# Swapping residues in an antibody against an ArsR regulator

The target is a bacterial DNA-binding transcriptional regulator of the ArsR family.

Target sequence: MELLEYHAKALKELGHPARLAVYKRLSKAGYQGLPVGSLQKELGIPGSTLSHHLSALMAAGLVKQQRDGRTLFCIAQYDRFDALVAYLQDQCCADEQ

Starting antibody Fv, numbered sequentially along its heavy (H:) and light (L:) chains: VH: QVQLQESGPGLVKPSETLSLTCTVSGFSLSGSHLHWVRQAPGKGLEWLGVIDGRGSTGYNTPFTSRLTISVDTSKNQFSLKLSSVTAADTAVYYCARHGIVLNVHWGQGTLVTVSS VL: EIVLTQSPDFQSVTPKEKVTITCRASQSVEVNLHWYQQKPDQSPKLLIKHLDIRVSGIPSRFSGSGSGTDFTLTINSLEAEDAATYYCQQNYNNRVTFGQGTKLEIK

Predicted complex (target, then binder):
């Protein structure tokens, strides 16, 4: 997969207000993430809707899930997001040198 | 200017606790990740763990029972405690800041020797 | 745990030659592969981030490439100051590992 298409997929999925809100909340949670139930309660959206948004974010590599007993944690992938920002910044204004 | 400086005792006795401090300046703790990495003499780099400015941590699995990483935001200090040390814990210990877009700064490292 | 295996462990090279160092991950790390240079008695220095993005101030003779599990650091025209140990590093899924290192010496 070309790097352009790889990063374009992350932008596509973040470009939805609900998914952006999900990512922003998870990025705030730190390395432990949040239980999916807590995320749903805080965002106030139906479980099936949240599940759809999480699946899209996971397919773009922006979120991963980790099970601990009966609890499913959602964890932001800081490195995936960081790679996207680095890609957008790379060679900025290079023609003006 | 970003600065990181490791400090602590250079010599620790076996079975005791290794305790180090990383004092930082020149960057916001918000949005930063502080890593501890060590390097035994003549060996490669070994990641120990990470902490953010809110105290959320991630540890390398072999160290989960012995390692504590903490932050004191009022003093701009990060701390590492490694309990029950042996000669295998002799290494240069580095703190390293990872900022946004992998903007990385390393301390100069401090040698800790575990010996009777 | 994701293991990074570098090749070669050691290489003695002539100035101005092209040098290739490889890094293989035990599972995909996607784009989360970075390269460090470390000279004796110095802290590691980041050269290349996110596969192929050269850090500001790093000479253009350094380049990175690869995908998923197989990665390469290339030095196109080796200079004497490039004698150092090189490490690949991954940080996929908020966890870090380093390759075992490749020591590069000048003939």
């Amino acid at each position: 997969m070309e790097l352009l298409e790889y990063h374009a997929k992350a932008l596509k999925e973040l470009g939805h207000p609900a998914r952006l809100a999900v990512y922003k909340r998870l990025s705030k949670a730190g390395y432990q993430g949040l239980p999916v139930g807590s995320l749903q309660k805080e965002l106030g959206i139906p479980g099936s809707t949240l599940s759809h948004h999480l699946s899209a974010l996971m397919a773009a590599g922006l979120v991963k899930q980790q099970r601990d007993g009966r609890t499913l944690f959602c964890i932001a992938q800081y490195d995936r997001f960081d790679a996207l920002v680095a890609y957008l910044q790379d060679q900025c204004c290079a023609d003006e040198q | 200017q970003v600065q990181l400086q490791e400090s602590g005792p250079g010599l620790v006795k076996p079975s005791e606790t290794l305790s180090l401090t990383c004092t930082v300046s020149g960057f916001s703790l918000s949005g930063s990740h502080l890593h501890w990495v060590r390097q035994a003499p003549g060996k490669g780099l070994e990641w120990l763990g990470v902490i953010d400015g809110r105290g959320s941590t991630g540890y390398n699995t072999p160290f989960t029972s012995r390692l504590t990483i903490s932050v004191d935001t009022s003093k701009n200090q990060f701390s590492l405690k490694l309990s029950s040390v042996t000669a295998a814990d002799t290494a240069v210990y580095y703190c390293a800041r990872h900022g946004i877009v992998l903007n990385v700064h390393w301390g100069q490292g401090t040698l800790v020797t575990v010996s009777s | 745990e994701i293991v990074l295996t570098q090749s070669p462990d050691f290489q003695s090279v002539t100035p101005k030659e092209k040098v290739t160092i490889t890094c293989r991950a035990s599972q995909s790390v996607e784009v989360n592969l970075h390269w460090y240079q470390q000279k004796p008695d110095q802290s590691p220095k980041l050269l290349i981030k996110h596969l192929d993005i050269r850090v500001s101030g790093i000479p253009s003779r350094f380049s990175g490439s690869g995908s998923g599990t197989d990665f390469t650091l290339t030095i196109n025209s080796l200079e004497a100051e490039d004698a150092a140990t090189y490490y690949c590093q991954q940080n996929y899924n908020n966890r870090v590992t380093f390759g075992q290192g490749t020591k590069l010496e000048i003939k």

All structures and binding changes here are computed predictions, not experimental observations.

## 1. H:S56L + L:L51Y

In the starting design, our first parent, H:Ser56 hydrogen-bonds to the backbone of target Tyr31, and L:Leu51 grazes target Leu3.

Versus the parent, this variant is predicted to bind worse. It has no reliable pose to inspect, though leucine's inability to make serine's side-chain bond may contribute.

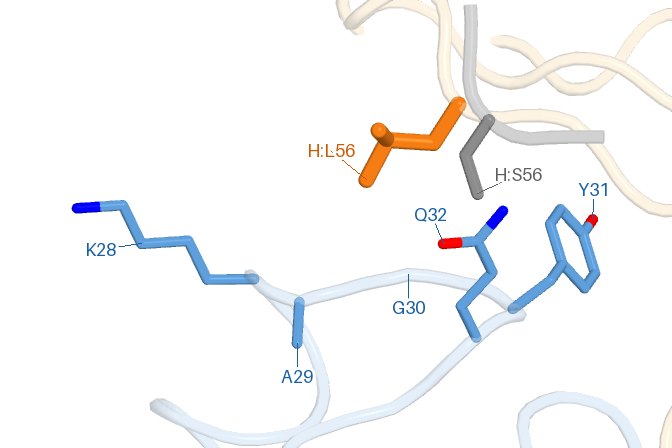
H:S56L near target Tyr31 and Gln32, with the old side chain gray, the new one orange and the target blue. Here and below, any dashes link polar atoms that lie close in one sampled model; a bond that most other predictions lack is treated as absent in the text.

## 2. H:D52N + H:S56T

H:Asp52 rests against target Tyr31, while H:Ser56 bonds to that residue's backbone.

The prediction is a binder likely looser than the parent. Both swaps are chemically conservative, and the pose is too uncertain to explain the decline.

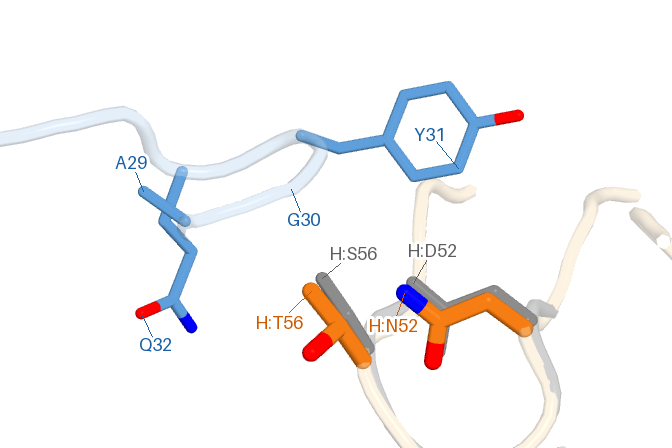
H:D52N + H:S56T beside target Gly30, Tyr31 and Gln32.

## 3. H:V50W + H:G58I

H:Val50 packs against target Tyr31, which H:Gly58 only brushes.

In the model, this variant looks like a worse binder than the parent. No dependable pose emerges; enlarging both residues may crowd the tyrosine.

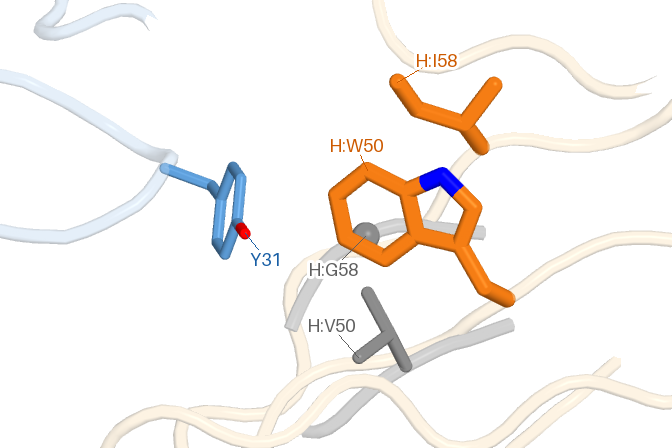
H:V50W + H:G58I around target Tyr31.

## 4. H:H33E + L:Y92Q

H:His33 hydrogen-bonds to target Tyr31 and lies against both it and Tyr78. L:Tyr92 packs against and bonds to target Lys64.

The swaps leave a far weaker predicted binder, with no clear pose. Trading rings for flexible polar chains probably sacrifices packing, but neither swap can be singled out.

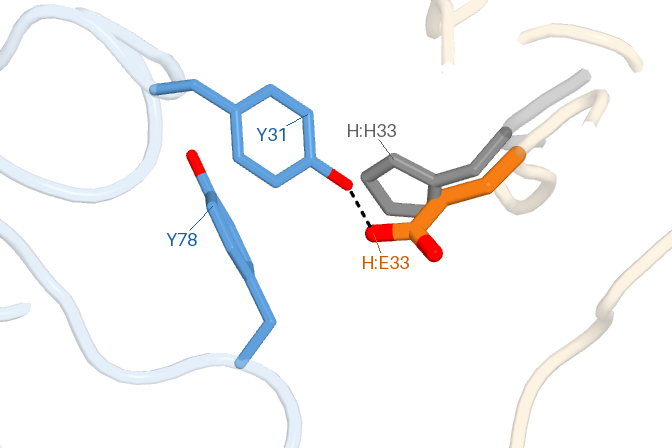
H:H33E beside target Tyr31 and Tyr78.

## 5. H:D52T

H:Asp52, in the second heavy-chain loop, sits against target Tyr31.

The swap yields a binder expected to grip about as firmly as the parent, and it is not kept. Threonine preserves the packing, while H:Arg54 loses its hydrogen bond to the backbone of target Lys28. The negative charge appears dispensable.

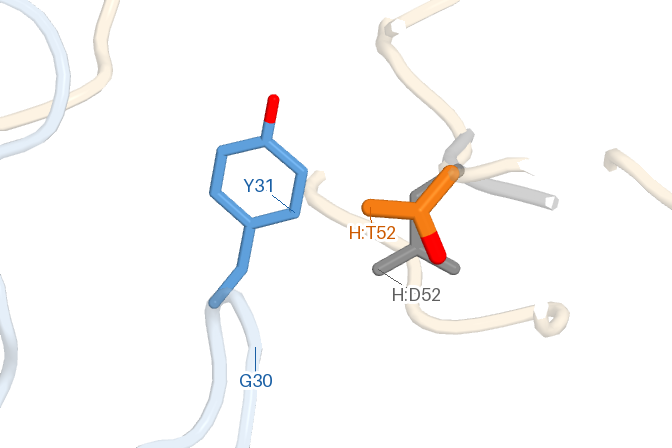
H:D52T next to target Gly30 and Tyr31.

## 6. L:E30I + L:N32W

L:Glu30 leans on and hydrogen-bonds to target Tyr6. L:Asn32 scarcely reaches target Asp79 and Arg80.

Compared with the parent, the pair is predicted to bind worse. Isoleucine cannot make glutamate's bond and tryptophan may be too large, but without a trustworthy pose these remain guesses.

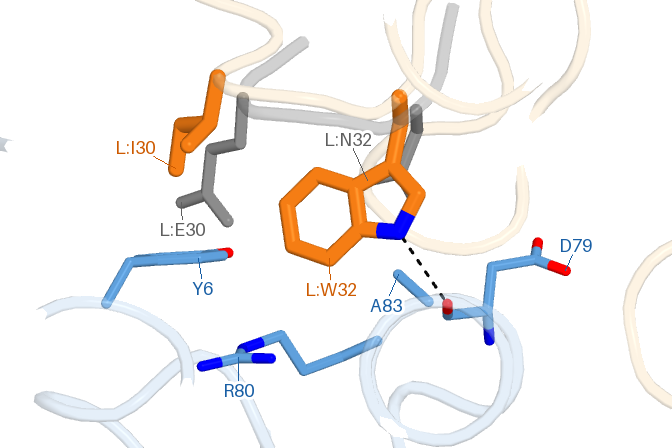
L:E30I + L:N32W near target Tyr6, Asp79 and Arg80.

## 7. L:N32L

Here L:Asn32, with its marginal contact to target Asp79 and Arg80, changes alone.

The computed outcome is a binder likely far tighter than the parent, and it becomes the new parent. L:Leu32 packs against both helix residues. Elsewhere, L:Val31 reaches target Leu3, and H:Ser56 gains packing with target Tyr31 and a hydrogen bond to Gln32.

Charged residues have nonpolar carbons between backbone and tip. Leucine probably covers these better than the similarly sized but polar asparagine.

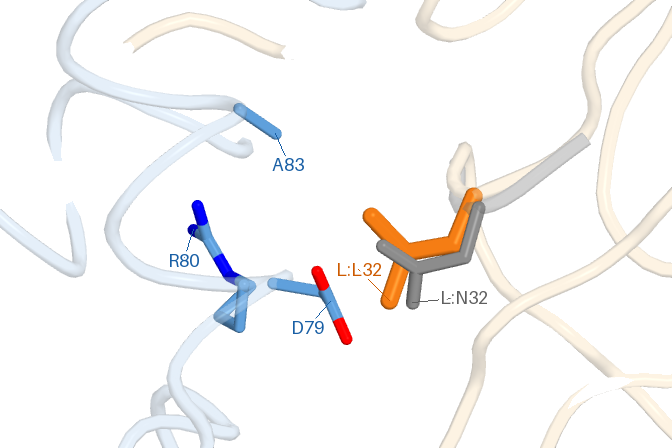
L:N32L facing target Asp79, Arg80 and Ala83.

## 8. H:R54Y + H:I100L

H:Arg54 hydrogen-bonds to the backbone of target Lys28, and H:Ile100 skims target Asp82.

This variant looks like a better binder in the model, so both swaps carry forward. H:Tyr54 makes no lasting target contact, and H:Leu100 still only skims Asp82. L:His50 gains a hydrogen bond to target Asp82, while H:Ser56 loses its bond to Gln32. The swapped residues' own contacts do not explain the gain.

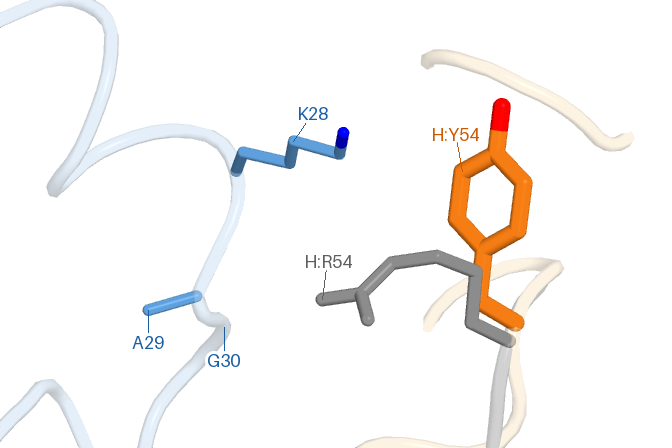
H:R54Y near target Lys28, Ala29 and Gly30.

## 9. L:N93G

L:Asn93 touches target Lys64 and hydrogen-bonds to target Gln77 through both side chain and backbone.

The swap leaves a roughly equal predicted binder, and the parent stays. Glycine retains only the backbone bond. L:Asn94 now packs against target Gln77, while H:Ser56 loses its packing with Tyr31. The removed side chain seems to add little overall.

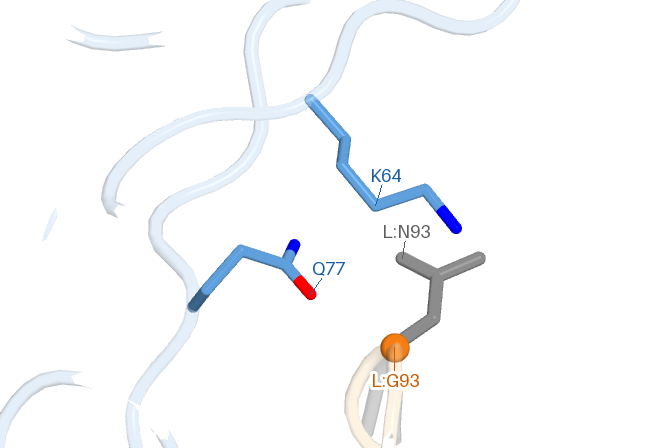
L:N93G beside target Lys64 and Gln77.

## 10. H:D52T + H:G58L

H:Asp52 lies against target Tyr31, while H:Gly58 hardly meets it.

The pair yields a binder predicted to grip more firmly, and it takes over as parent. Both H:Thr52 and H:Leu58 pack against the tyrosine, although H:Ser56 no longer does. Since H:D52T alone is neutral in an earlier parent, leucine's added nonpolar surface is the likelier source of the gain.

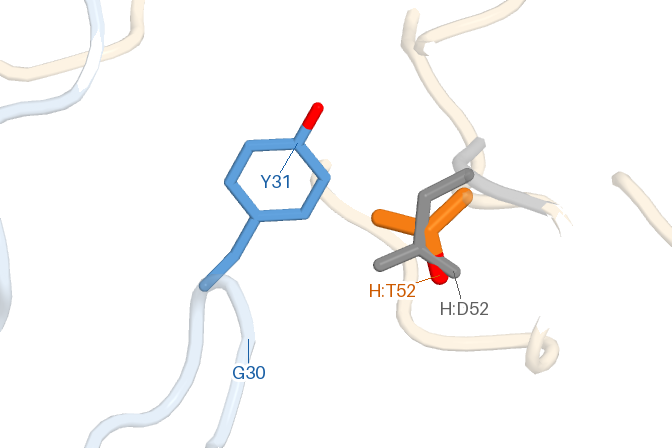
H:D52T alongside target Gly30 and Tyr31.

## 11. H:G99N + L:N94E

H:Gly99 grazes target Asp82. L:Asn94 rests on target Tyr31 and hydrogen-bonds to the backbone of Ala76 and Tyr78.

Versus the parent, this variant is predicted to bind far worse. H:Asn99 remains peripheral. L:Glu94 touches more of the target, but trades the Ala76 backbone bond for one to Asp79 and brings its negative charge close to that aspartate's. L:Leu32 also loses target Arg80, and L:His50 loses its bond to Asp82. Repulsion plausibly outweighs the extra contact, though H:G99N may share the blame.

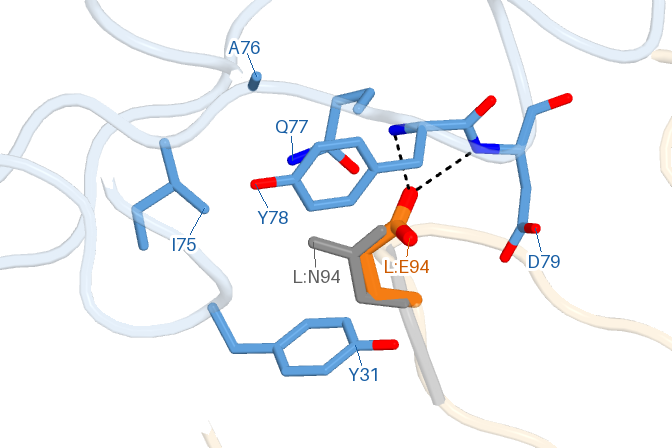
L:N94E among target Tyr31, Ala76, Tyr78 and Asp79.

## 12. H:V50Y

H:Val50 offers a small nonpolar surface to target Tyr31.

The modelled result is a binder likely far looser than the parent. H:Tyr50 keeps the packing and adds a hydrogen bond to Tyr31, but L:His50 loses both its bond and its packing with target Asp82. The larger ring may shift how the whole antibody sits.

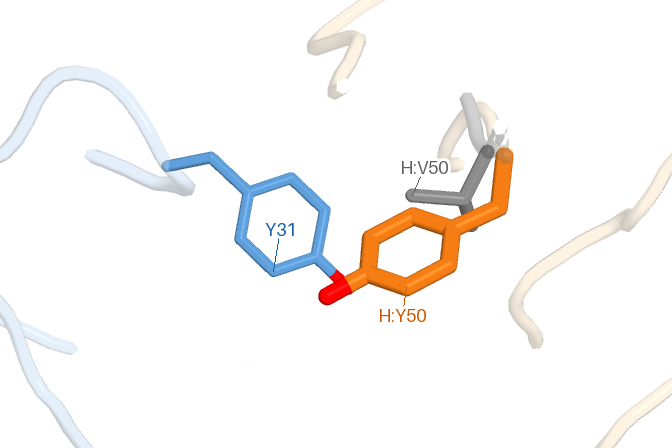
H:V50Y against target Tyr31.

## 13. L:I53Y + L:Y92W

L:Ile53 contacts target Ala86 and Asp90, while L:Tyr92 lies against and bonds to target Lys64.

As modelled, this variant looks like a worse binder than the parent. L:Tyr53 keeps only Asp90, and L:Trp92 touches Lys64 without the hydrogen bond. L:His50 also loses its hold on target Asp82 and Ala86. Either the added bulk or the missing hydroxyl could be responsible.

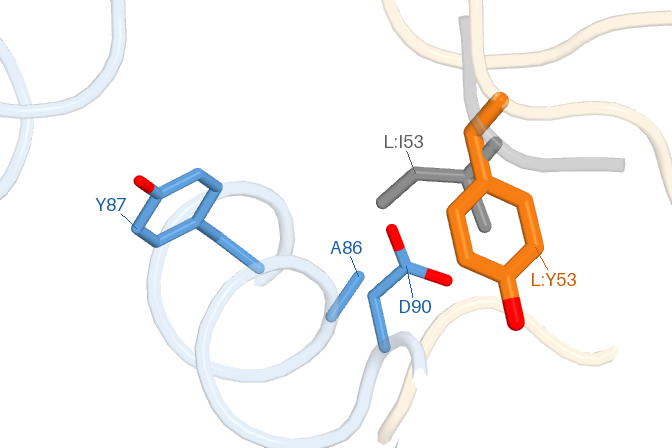
L:I53Y near target Ala86, Tyr87 and Asp90.

## 14. H:L100Y + L:I53Y

H:Leu100 brushes target Asp82, and L:Ile53 spans target Ala86 and Asp90.

These swaps leave a weaker predicted binder. Both tyrosines keep their predecessors' contacts, yet L:His50 again loses target Asp82 and Ala86. That shared loss suggests L:Tyr53 disturbs the nearby histidine, although it is never tested alone.

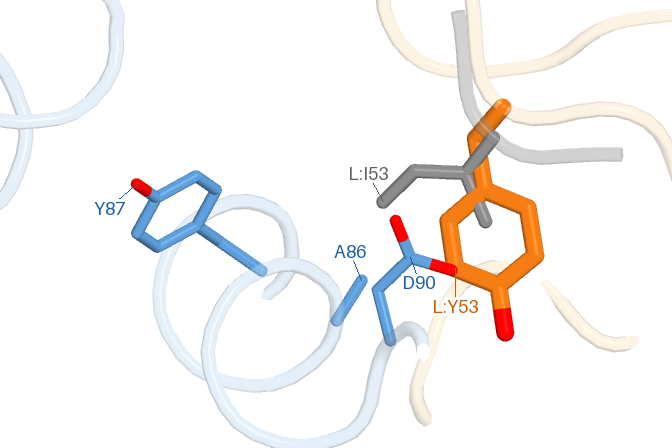
L:I53Y beside target Ala86, Tyr87 and Asp90.

## 15. H:V50L + L:E30W

H:Val50 packs against target Tyr31, and L:Glu30 touches and bonds to target Tyr6.

The pair yields a binder expected to grip far less firmly than the parent. H:Leu50 still meets Tyr31. L:Trp30 covers target Tyr6, Ala60 and Gly61 but lacks the hydrogen bond. L:His50 loses target Asp82, and L:Asn93 loses its side-chain bond to Gln77. Extra bulk at either site may unsettle these polar contacts.

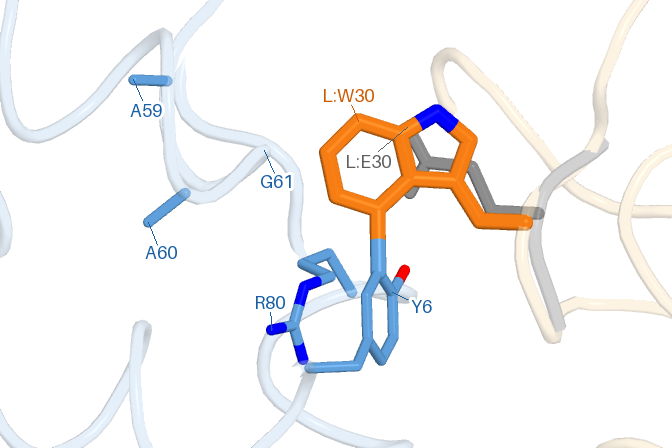
L:E30W near target Tyr6, Ala60 and Gly61.

## The final design

Variant 10 is the best overall, predicted to bind far better than the start. It carries H:D52T + H:R54Y + H:G58L + H:I100L + L:N32L.

Final sequence: VH: QVQLQESGPGLVKPSETLSLTCTVSGFSLSGSHLHWVRQAPGKGLEWLGVITGYGSTLYNTPFTSRLTISVDTSKNQFSLKLSSVTAADTAVYYCARHGLVLNVHWGQGTLVTVSS VL: EIVLTQSPDFQSVTPKEKVTITCRASQSVEVLLHWYQQKPDQSPKLLIKHLDIRVSGIPSRFSGSGSGTDFTLTINSLEAEDAATYYCQQNYNNRVTFGQGTKLEIK

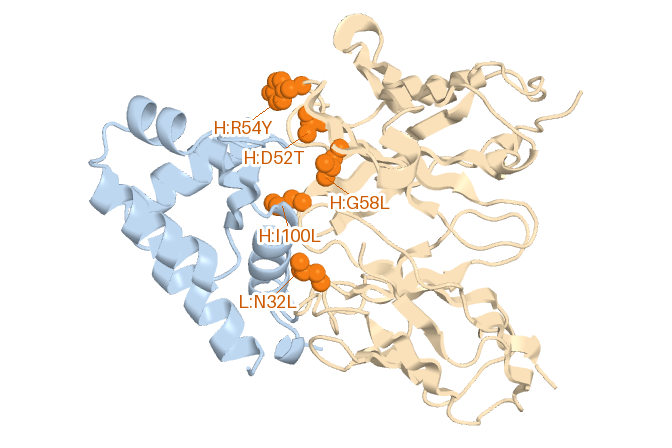
The final complex, with the target pale blue, the binder pale orange and side chains that differ from the start as orange spheres.

## What this target wants

The predictions favor a snug enclosure for target Tyr31: hydrogen bonds from H:His33 and H:Ser56, compact side chains at H:Val50 and H:Thr52, and nonpolar cover from H:Leu58. Neutral L:Asn94 joins them while bonding to the target backbone.

Along the target helix bearing Asp79 to Ala86, they favor medium aliphatic side chains, most clearly L:Leu32, alongside L:Ile53 and H:Val101. Polar partners complete the fit. Target Asp82 bonds to L:His50 and the backbone of H:Val101 and H:Leu102, and Asp79 bonds to L:Asn91. Elsewhere, target Tyr6 pairs with L:Glu30, and Lys64 with L:Tyr92.

They disfavor enlarging H:Val50. On the less direct evidence of paired swaps, they also disfavor a ring in place of L:Ile53, an acid near target Asp79, and replacing the hydrogen-bonding side chains of H:His33, H:Ser56, L:Glu30 or L:Tyr92. A swap that adds local contacts can still lower predicted affinity, so check what it costs across the rest of the interface.